Client: The target is a putative Se/S carrier protein-like domain-containing protein from Actinomycetota: MLGEAGGPTLGVIVFHTTSAAIKADKVLRQTSFATKLVPTPRHLSSDCGLAIRFNWIDKDGVAATLAAQSVEISAIHPLAPKR

The starting binder is an antibody Fv: VH: QVQLQESGPGLVKPSETLSLTCTVSGGSISDDGYEWGWIRQPPGKGLEWIGSIDAFEYTLYNPSLKSRVTISVDTSKNQFSLKMNSMTAADTAVYYCARLDMGVYGGSSSSVIYYFDYWGQGTLVTVSS VL: QSALTQPPSVSGAPGQRVAISCTGSSANIGLGHSVHWYQQLPRTAPKLLIYGGSKRPSGVPDRFSGSQSGTSASLVITGLQPEDEADYFCQSYDSSSKEDVFGTGTKVTVL

In silico complex, binder last:
């Protein structure tokens, strides 16, 4: 029943290095997932100023794809209006 | 071309709340490539960043003002707003809204750039006792 | 609270070169965050002059140039013109406080 809680529609992946973020972008561009390389949202703590925005429904698929290509990530965060 | 315009009262009584609105035209406040900020300038003095809001409504605030500042967005009107509680004479200033552009340059942790590319004309707010 | 330090004023005759320094810390310029510059003509809003350390927006003459190194940045105006008489502010991002930080401002006077 997680979807009934009004969960997020978007998420962001943050990285330890710029090179990891760029590799993630290249890897994900080969898939059908809608993703975008964006500046890391400034409210998040991150070692790197680059992040990947993705649709939350794709979270497991995006995470699995990056893991299969040995792309190291720091964290995955939901993006939703604070209200 | 993007244009920003401040609106709101020019006079506020001490201890009351300032409420300003910035109307954005020629662009969308929902564009996640930008943030939207408030900056003030006391007469004859420098610029002070108040805070900013992004397309997901996450905010950053000047730590010295955070306890009394709220920035919000109304996407249906393509506007963002500033509320500042407990106004004093020290808060008399010209208040500007501005668009914060974000981009990526270089390969280090400093690769993200945050700069104000479009500014409103400013509105003077006087706090009169 | 946090501010980048600039000289209060600089002056030059028409045609001369002036330089404006902007000094930060290891949490902002020293961490490699780019420095941006704004020109504020009398009684007007600030206008973007230099971004990303050295890039000029369309319409800004090439006599304005920016550079940065270490914890400091510099704006140079060559061929100084009467219309360059204005206040100039630098700006960067401070990672430790998560704030956009402006410089203290420099008044340029054309003699």
């Amino acid at each position: 029943m997680l979807g009934e809680a009004g969960g997020p529609t978007l998420g962001v992946i943050v990285f330890h290095t710029t090179s990891a973020a760029i590799k993630a972008d290249k890897v994900l561009r080969q898939t059908s997932f809608a993703t975008k390389l964006v500046p890391t949202p400034r409210h998040l703590s991150s070692d790197c100023g680059l992040a990947i925005r993705f649709n939350w429904i794709d979270k497991d698929g995006v995470a699995a794809t990056l893991a299969a290509q040995s792309v190291e990530i720091s964290a995955i965060h939901p993006l939703a209006p604070k209200r | 071309q993007v244009q920003l315009q401040e609106s709101g009262p020019g006079l506020v009584k001490p201890s009351e709340t300032l409420s300003l609105t910035c109307t954005v035209s020629g662009g969308s406040i929902s564009d996640d490539g930008y943030e939207w900020g408030w900056i003030r300038q006391p007469p004859g003095k420098g610029l002070e960043w108040i805070g900013s809001i992004d397309a997901f409504e996450y905010t950053l605030y000047n730590p010295s003002l955070k306890s009394r500042v709220t920035i919000s967005v109304d996407t249906s009107k393509n506007q963002f707003s500033l509320k500042m509680n407990s106004m004093t004479a020290a808060d008399t200033a010209v208040y500007y809204c501005a668009r914060l552009d974000m981009g990526v340059y270089g390969g280090s942790s400093s690769s993200v750039i945050y700069y104000f590319d479009y500014w409103g004309q400013g509105t003077l707010v006087t706090v009169s006792s | 609270q946090s501010a980048l330090t600039q000289p209060p004023s600089v002056s030059g005759a028409p045609g001369q070169r002036v330089a404006i320094s902007c000094t930060g810390s290891s949490a902002n310029i020293g961490l490699g965050h780019s420095v941006h510059w704004y020109q504020q003509l009398p009684r007007t809003a600030p206008k973007l002059l230099i971004y990303g350390g050295s890039k000029r927006p369309s319409g800004v003459p090439d006599r304005f140039s920016g550079s940065q190194s270490g914890t400091s940045a510099s704006l140079v105006i060559t061929g100084l013109q009467p219309e360059d008489e204005a206040d100039y502010f630098c700006q960067s991002y401070d990672s430790s406080s998560k704030e956009d930080v402006f410089g203290t401002g420099t008044k340029v006077t054309v003699l």

Where is the site?

Consultant: It spans the target's helix residues I22 and D25, strand residues including L10, L37, P39, L50 and R53, and loops around R42 and L79 to K82. Binder residues are marked heavy or light, and numbering runs sequentially along each chain. All structures and outcomes here are computed, with no experimental backing. The starting design, our first baseline, cannot be placed reliably on the target.

Client: Would binding suffer with heavy Y58T + heavy T59D + heavy V112Y?

Consultant: Yes, it is predicted to suffer. Neither design settles into a trustworthy pose, so contacts cannot explain these CDR-H2 and CDR-H3 swaps.

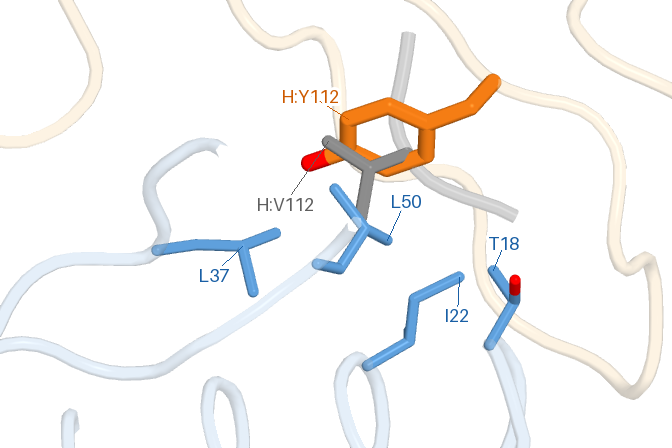
Heavy V112Y near target T18, I22, L37 and L50, with the old binder overlaid on the new pose; old side chains are gray, new ones orange and target residues blue. Dashes in these pictures mark polar contacts in a single prediction; the text goes by what most predictions agree on, which may be fewer bonds.

Client: Does heavy S52T leave affinity intact?

Consultant: Predicted affinity actually increases. A credible pose appears, with heavy T52 in CDR-H2 hydrogen-bonding to target R42. Threonine keeps serine's hydroxyl, and its extra methyl may help orient it. This becomes the baseline.

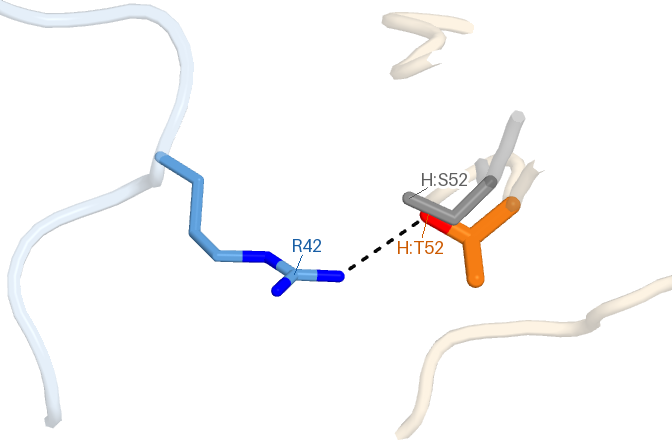
Heavy S52T beside target R42.

Client: What's the verdict on heavy S108Y?

Consultant: Indifferent, with no real change predicted. The CDR-H3 serine only grazes target I22, and tyrosine finds no lasting partner. The serine stays.

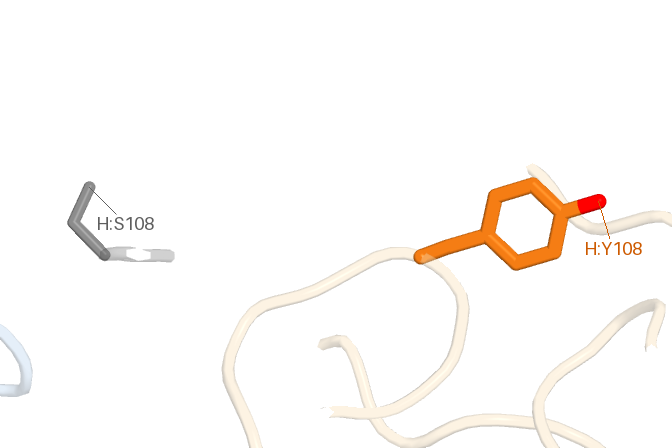
Heavy S108Y, with the old binder overlaid on the new pose and no target residue close enough to draw.

Client: Does heavy Y58F + light K98N + light D100A bind more tightly than the baseline?

Consultant: No, far less tightly in the prediction, and the pose becomes uncertain. In the baseline, heavy Y58 rests against target H43 and K82. In CDR-L3, light K98 hydrogen-bonds to target R42's backbone and light D100 forms a salt bridge with its side chain. Losing those polar links could be costly, but the swaps cannot be separated.

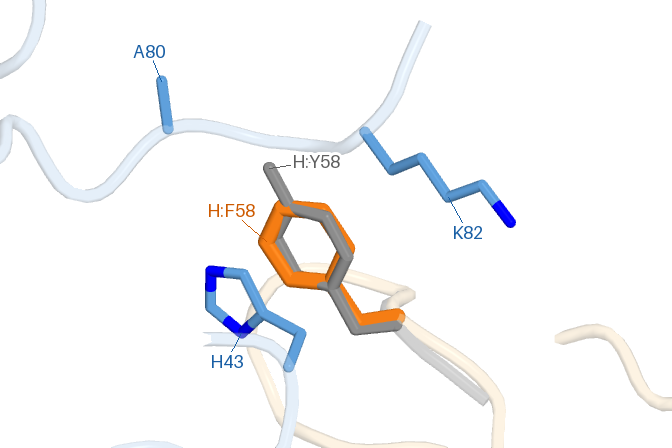
Heavy Y58F overlaid on the earlier pose, near target H43, A80 and K82.

Client: Would binding suffer with heavy F56V?

Consultant: Yes, modelled binding weakens, leaving no dependable pose. Heavy F56 in CDR-H2 lies against target L10, L79 and A80, and makes a backbone-to-backbone hydrogen bond with target K82. Valine is probably too short for that hydrophobic patch.

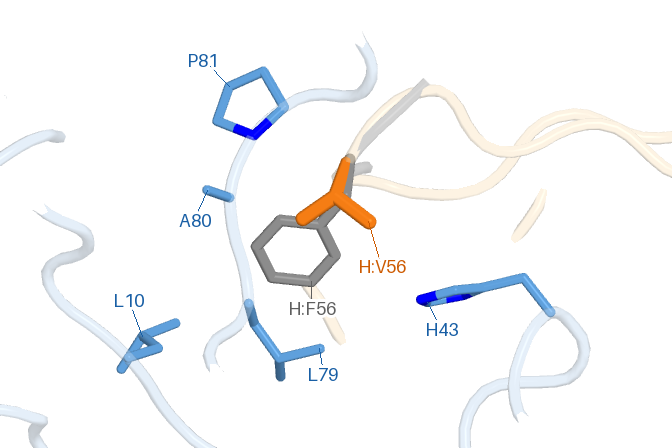
Heavy F56V overlaid on the earlier pose, near target L10, H43, L79, A80 and P81.

Client: Is affinity intact with heavy G106L?

Consultant: Predicted affinity actually rises sharply. The CDR-H3 glycine has no consistent contact, whereas leucine reaches target I22 and L37. Burying these nonpolar side chains together likely explains the gain. This is the new baseline.

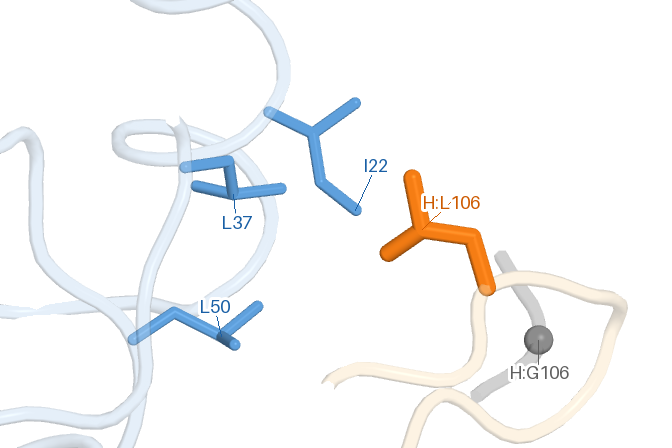
Heavy G106L near target I22, L37 and L50.

Client: What's the verdict on heavy Y58F alone?

Consultant: Unfavorable, with weaker binding predicted. In this baseline, the tyrosine contacts target H43 and K82 and hydrogen-bonds to target A80's backbone. Phenylalanine keeps H43 and meets P81, but loses K82 and the hydrogen bond. Heavy F56 also leaves target A80, though heavy V112 gains target G49. The hydroxyl appears to help secure this loop.

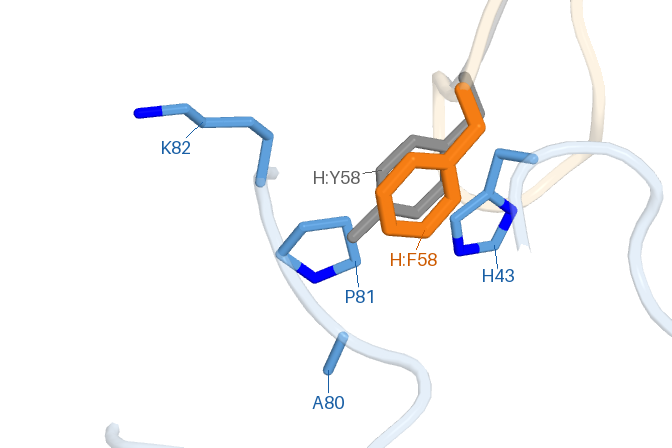
Heavy Y58F near target H43, A80, P81 and K82.

Client: Does heavy D32E bind more tightly?

Consultant: No, about as tightly by prediction. The longer acid in CDR-H1 preserves the salt bridge to target R53 without aspartate's close packing, and heavy Y114 slips off target P39. Either acid seems to serve, and the baseline stands.

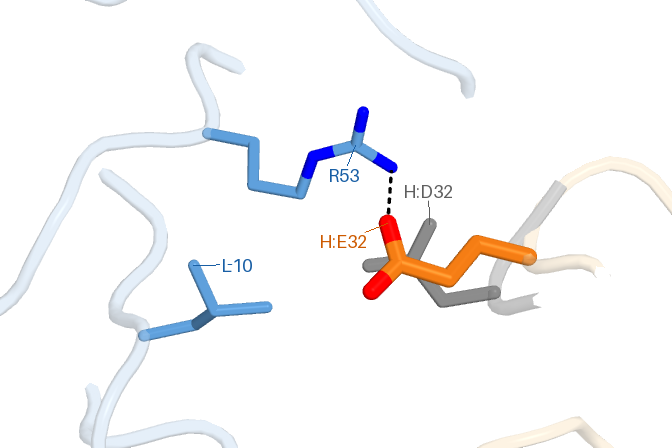
Heavy D32E near target L10 and R53.

Client: Would heavy V112W hurt binding?

Consultant: Yes, a large loss is predicted. The CDR-H3 valine sits against target P39 and L50. Tryptophan instead meets target T40, R42, C48 and G49, and the pose shifts. Heavy M102 gains target P39, but heavy L106 loses target L37, and heavy F56 loses target A80 and its bond to K82. The bulky ring probably pushes the binder out of register.

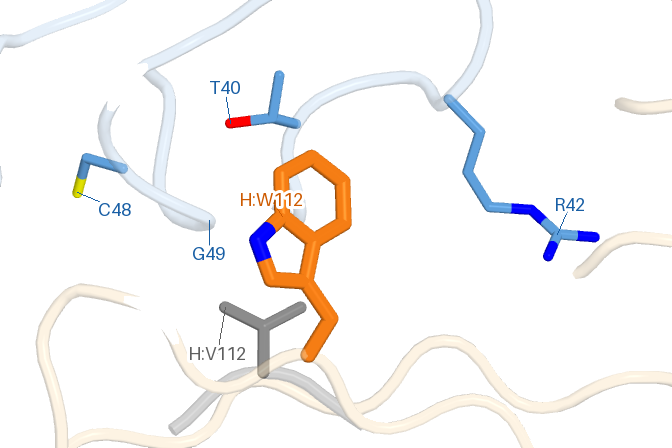
Heavy V112W near target T40, R42, C48 and G49, with the old binder overlaid on the new pose.

Client: Does affinity survive heavy F56V + heavy Y114R + light D100S?

Consultant: No, predicted affinity falls steeply, and no reliable pose remains. Heavy F56V is unfavorable alone on an earlier baseline. Here the salt bridge from light D100 goes too, and CDR-H3's heavy Y114, which lies against target P39 and R42, takes on a positive charge that could repel R42. Each may contribute.

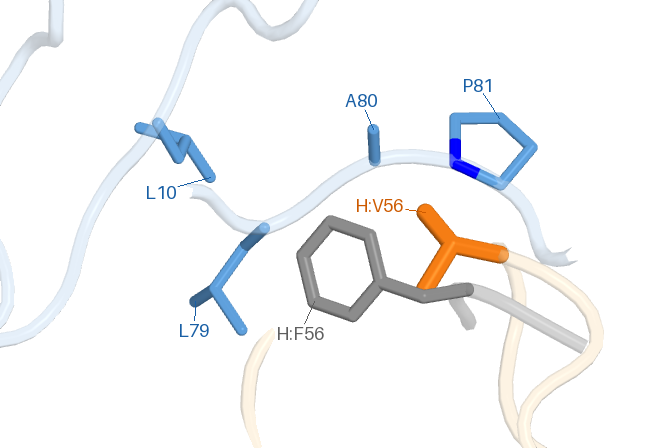
Heavy F56V overlaid on the earlier pose, near target L10, L79, A80 and P81.

Client: What's the verdict on heavy L106Y?

Consultant: Unfavorable, as computed binding weakens. Tyrosine keeps target I22 but loses L37. Heavy S111 and V112 gain target L50 and G49 respectively, while heavy F56 and Y58 lose several links to target A80 and K82. Branched leucine seems to fit here better than a long, flat ring.

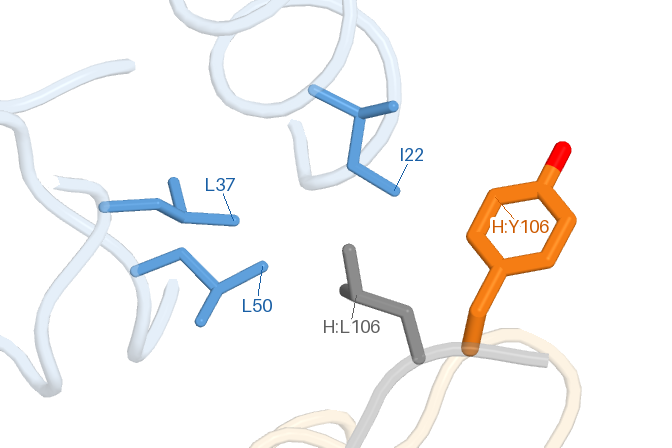
Heavy L106Y near target I22, L37 and L50.

Client: Does heavy D32Y bind more tightly?

Consultant: No, it is expected to bind just as tightly. Tyrosine trades the salt bridge for packing against target L10 and R53, and heavy V112 picks up target G49. The charge evidently can be replaced, but the baseline keeps aspartate.

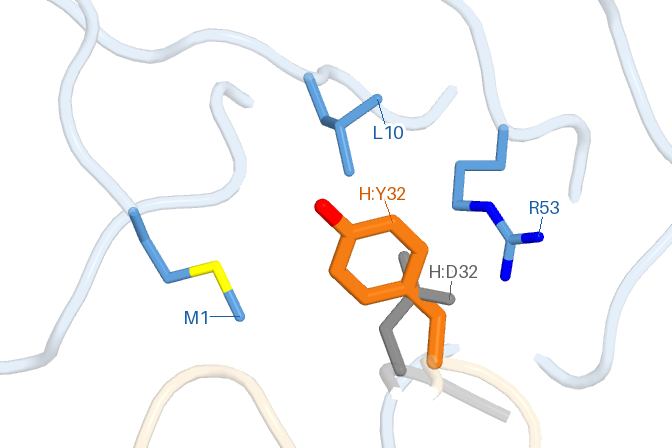
Heavy D32Y near target M1, L10 and R53.

Client: Would binding suffer with heavy D54F?

Consultant: Yes, severely in the prediction. The CDR-H2 aspartate only brushes target H43, and phenylalanine makes no stable contact. Heavy Y58 and L60 gain target P41 and H43 respectively, but heavy F56 loses target A80, heavy Y58 loses target K82, and light K98 loses its bond to target R42. The aspartate may matter mainly for shaping its loop.

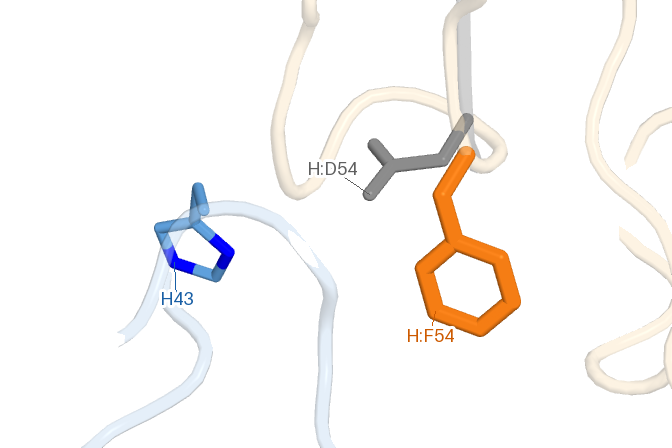
Heavy D54F beside target H43.

Client: Is affinity intact with heavy Y58T + heavy L60A + light D100E?

Consultant: No, modelled affinity drops heavily, and the placement becomes doubtful. The swaps remove the ring that meets target H43 and K82, trim a CDR-H2 leucine lying against target R42, and lengthen the acid paired with R42. Their individual shares are unknown.

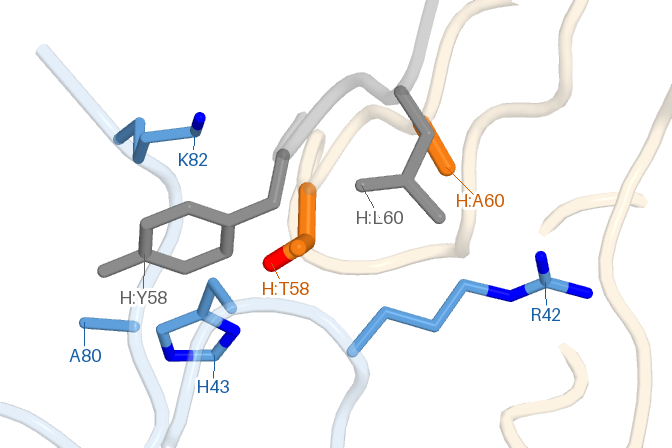
Heavy Y58T + heavy L60A near target R42, H43, A80 and K82.

Client: What's the verdict on light D100G?

Consultant: Unfavorable, with much weaker binding predicted and no convincing pose. This isolates the aspartate, suggesting that its salt bridge to target R42 anchors the interface, though glycine may also loosen CDR-L3.

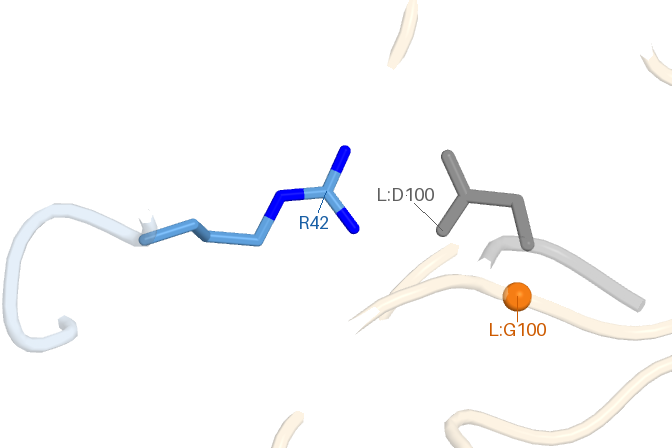
Light D100G overlaid on the earlier pose, beside target R42.

Client: Does heavy L100F bind more tightly?

Consultant: No, far less tightly by prediction. The CDR-H3 leucine just skims target R42, while phenylalanine presses against it. Heavy V112 gains target G49, but light K98 loses its bond to R42's backbone. Extra bulk may disturb the arginine's polar contacts.

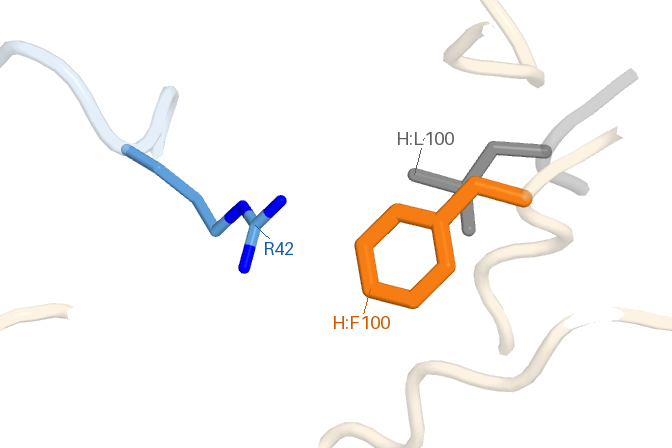
Heavy L100F beside target R42.

Client: Would heavy Y114W hurt binding?

Consultant: Yes, the predicted loss is large. Tryptophan meets target P39 and R42 just as tyrosine does, and heavy M102 gains target P39. The contacts don't explain this, though crowding is possible.

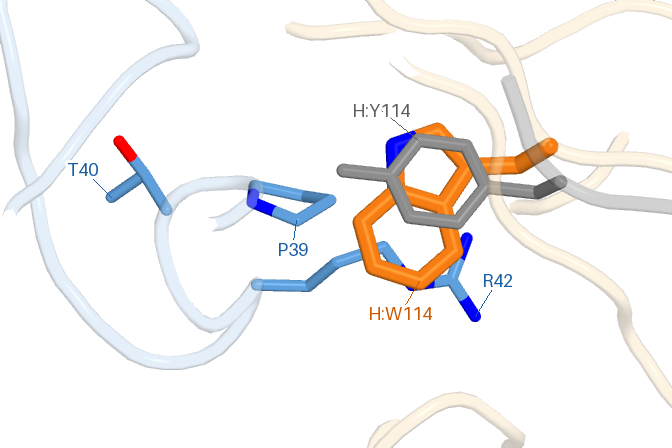
Heavy Y114W near target P39, T40 and R42.

Client: Does heavy F56L + heavy Y114F + light H33Y leave affinity intact?

Consultant: Predicted affinity actually increases. Heavy L56 gives up target L10 and adds P81, keeping L79, A80 and the backbone bond to K82. Heavy F114 retains target P39 and R42, and heavy M102 gains P39. In CDR-L1, light Y33 grazes target G49, where histidine has no steady partner. No swap can take sole credit, and all carry forward.

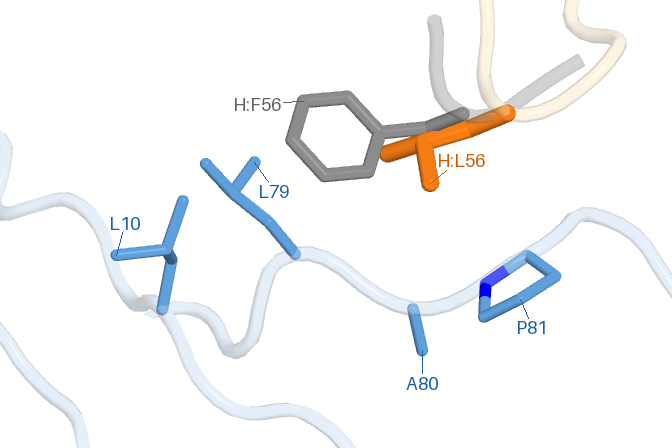
Heavy F56L near target L10, L79, A80 and P81.

Client: Which design is best overall?

Consultant: That last variant, carrying heavy S52T + heavy F56L + heavy G106L + heavy Y114F + light H33Y. Its predicted binding is far better than the start's, with moderate confidence in the interface.

Its sequence is: VH: QVQLQESGPGLVKPSETLSLTCTVSGGSISDDGYEWGWIRQPPGKGLEWIGTIDALEYTLYNPSLKSRVTISVDTSKNQFSLKMNSMTAADTAVYYCARLDMGVYLGSSSSVIFYFDYWGQGTLVTVSS VL: QSALTQPPSVSGAPGQRVAISCTGSSANIGLGYSVHWYQQLPRTAPKLLIYGGSKRPSGVPDRFSGSQSGTSASLVITGLQPEDEADYFCQSYDSSSKEDVFGTGTKVTVL

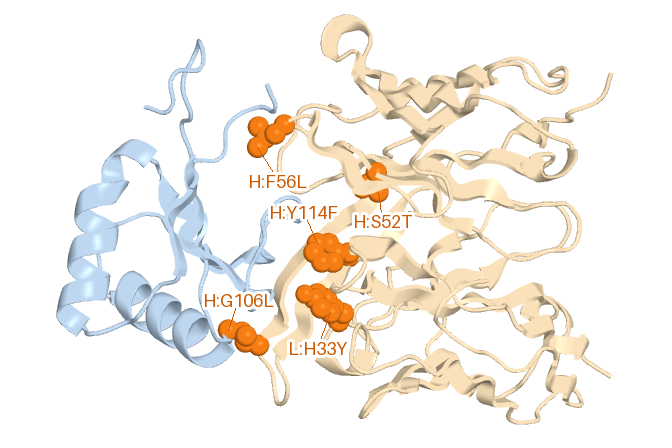
The final complex, with the target pale blue, the binder pale orange and side chains that differ from the start as orange spheres.

Client: So what does this target want?

Consultant: The predictions favor a close-fitting pocket around target R42: acids at light D100 and heavy E35, a hydroxyl at heavy T52, packing from heavy L60, heavy F114 and light Y93, and light K98 bonding to the nearby target backbone.

They also favor moderate-sized hydrophobic side chains over target I22, L37, P39 and L50, supplied by heavy M102, V104, L106 and V112. Target L79 to K82 suits leucine or phenylalanine at heavy 56 and tyrosine, hydroxyl included, at heavy 58. Heavy 32 accepts either acid or tyrosine opposite target R53, and tyrosine at heavy 108 adds nothing.

They argue against removing light D100's acid, shrinking heavy 56 to valine, putting aromatic rings at heavy 54, 100 or 106, and using tryptophan at heavy 112 or 114.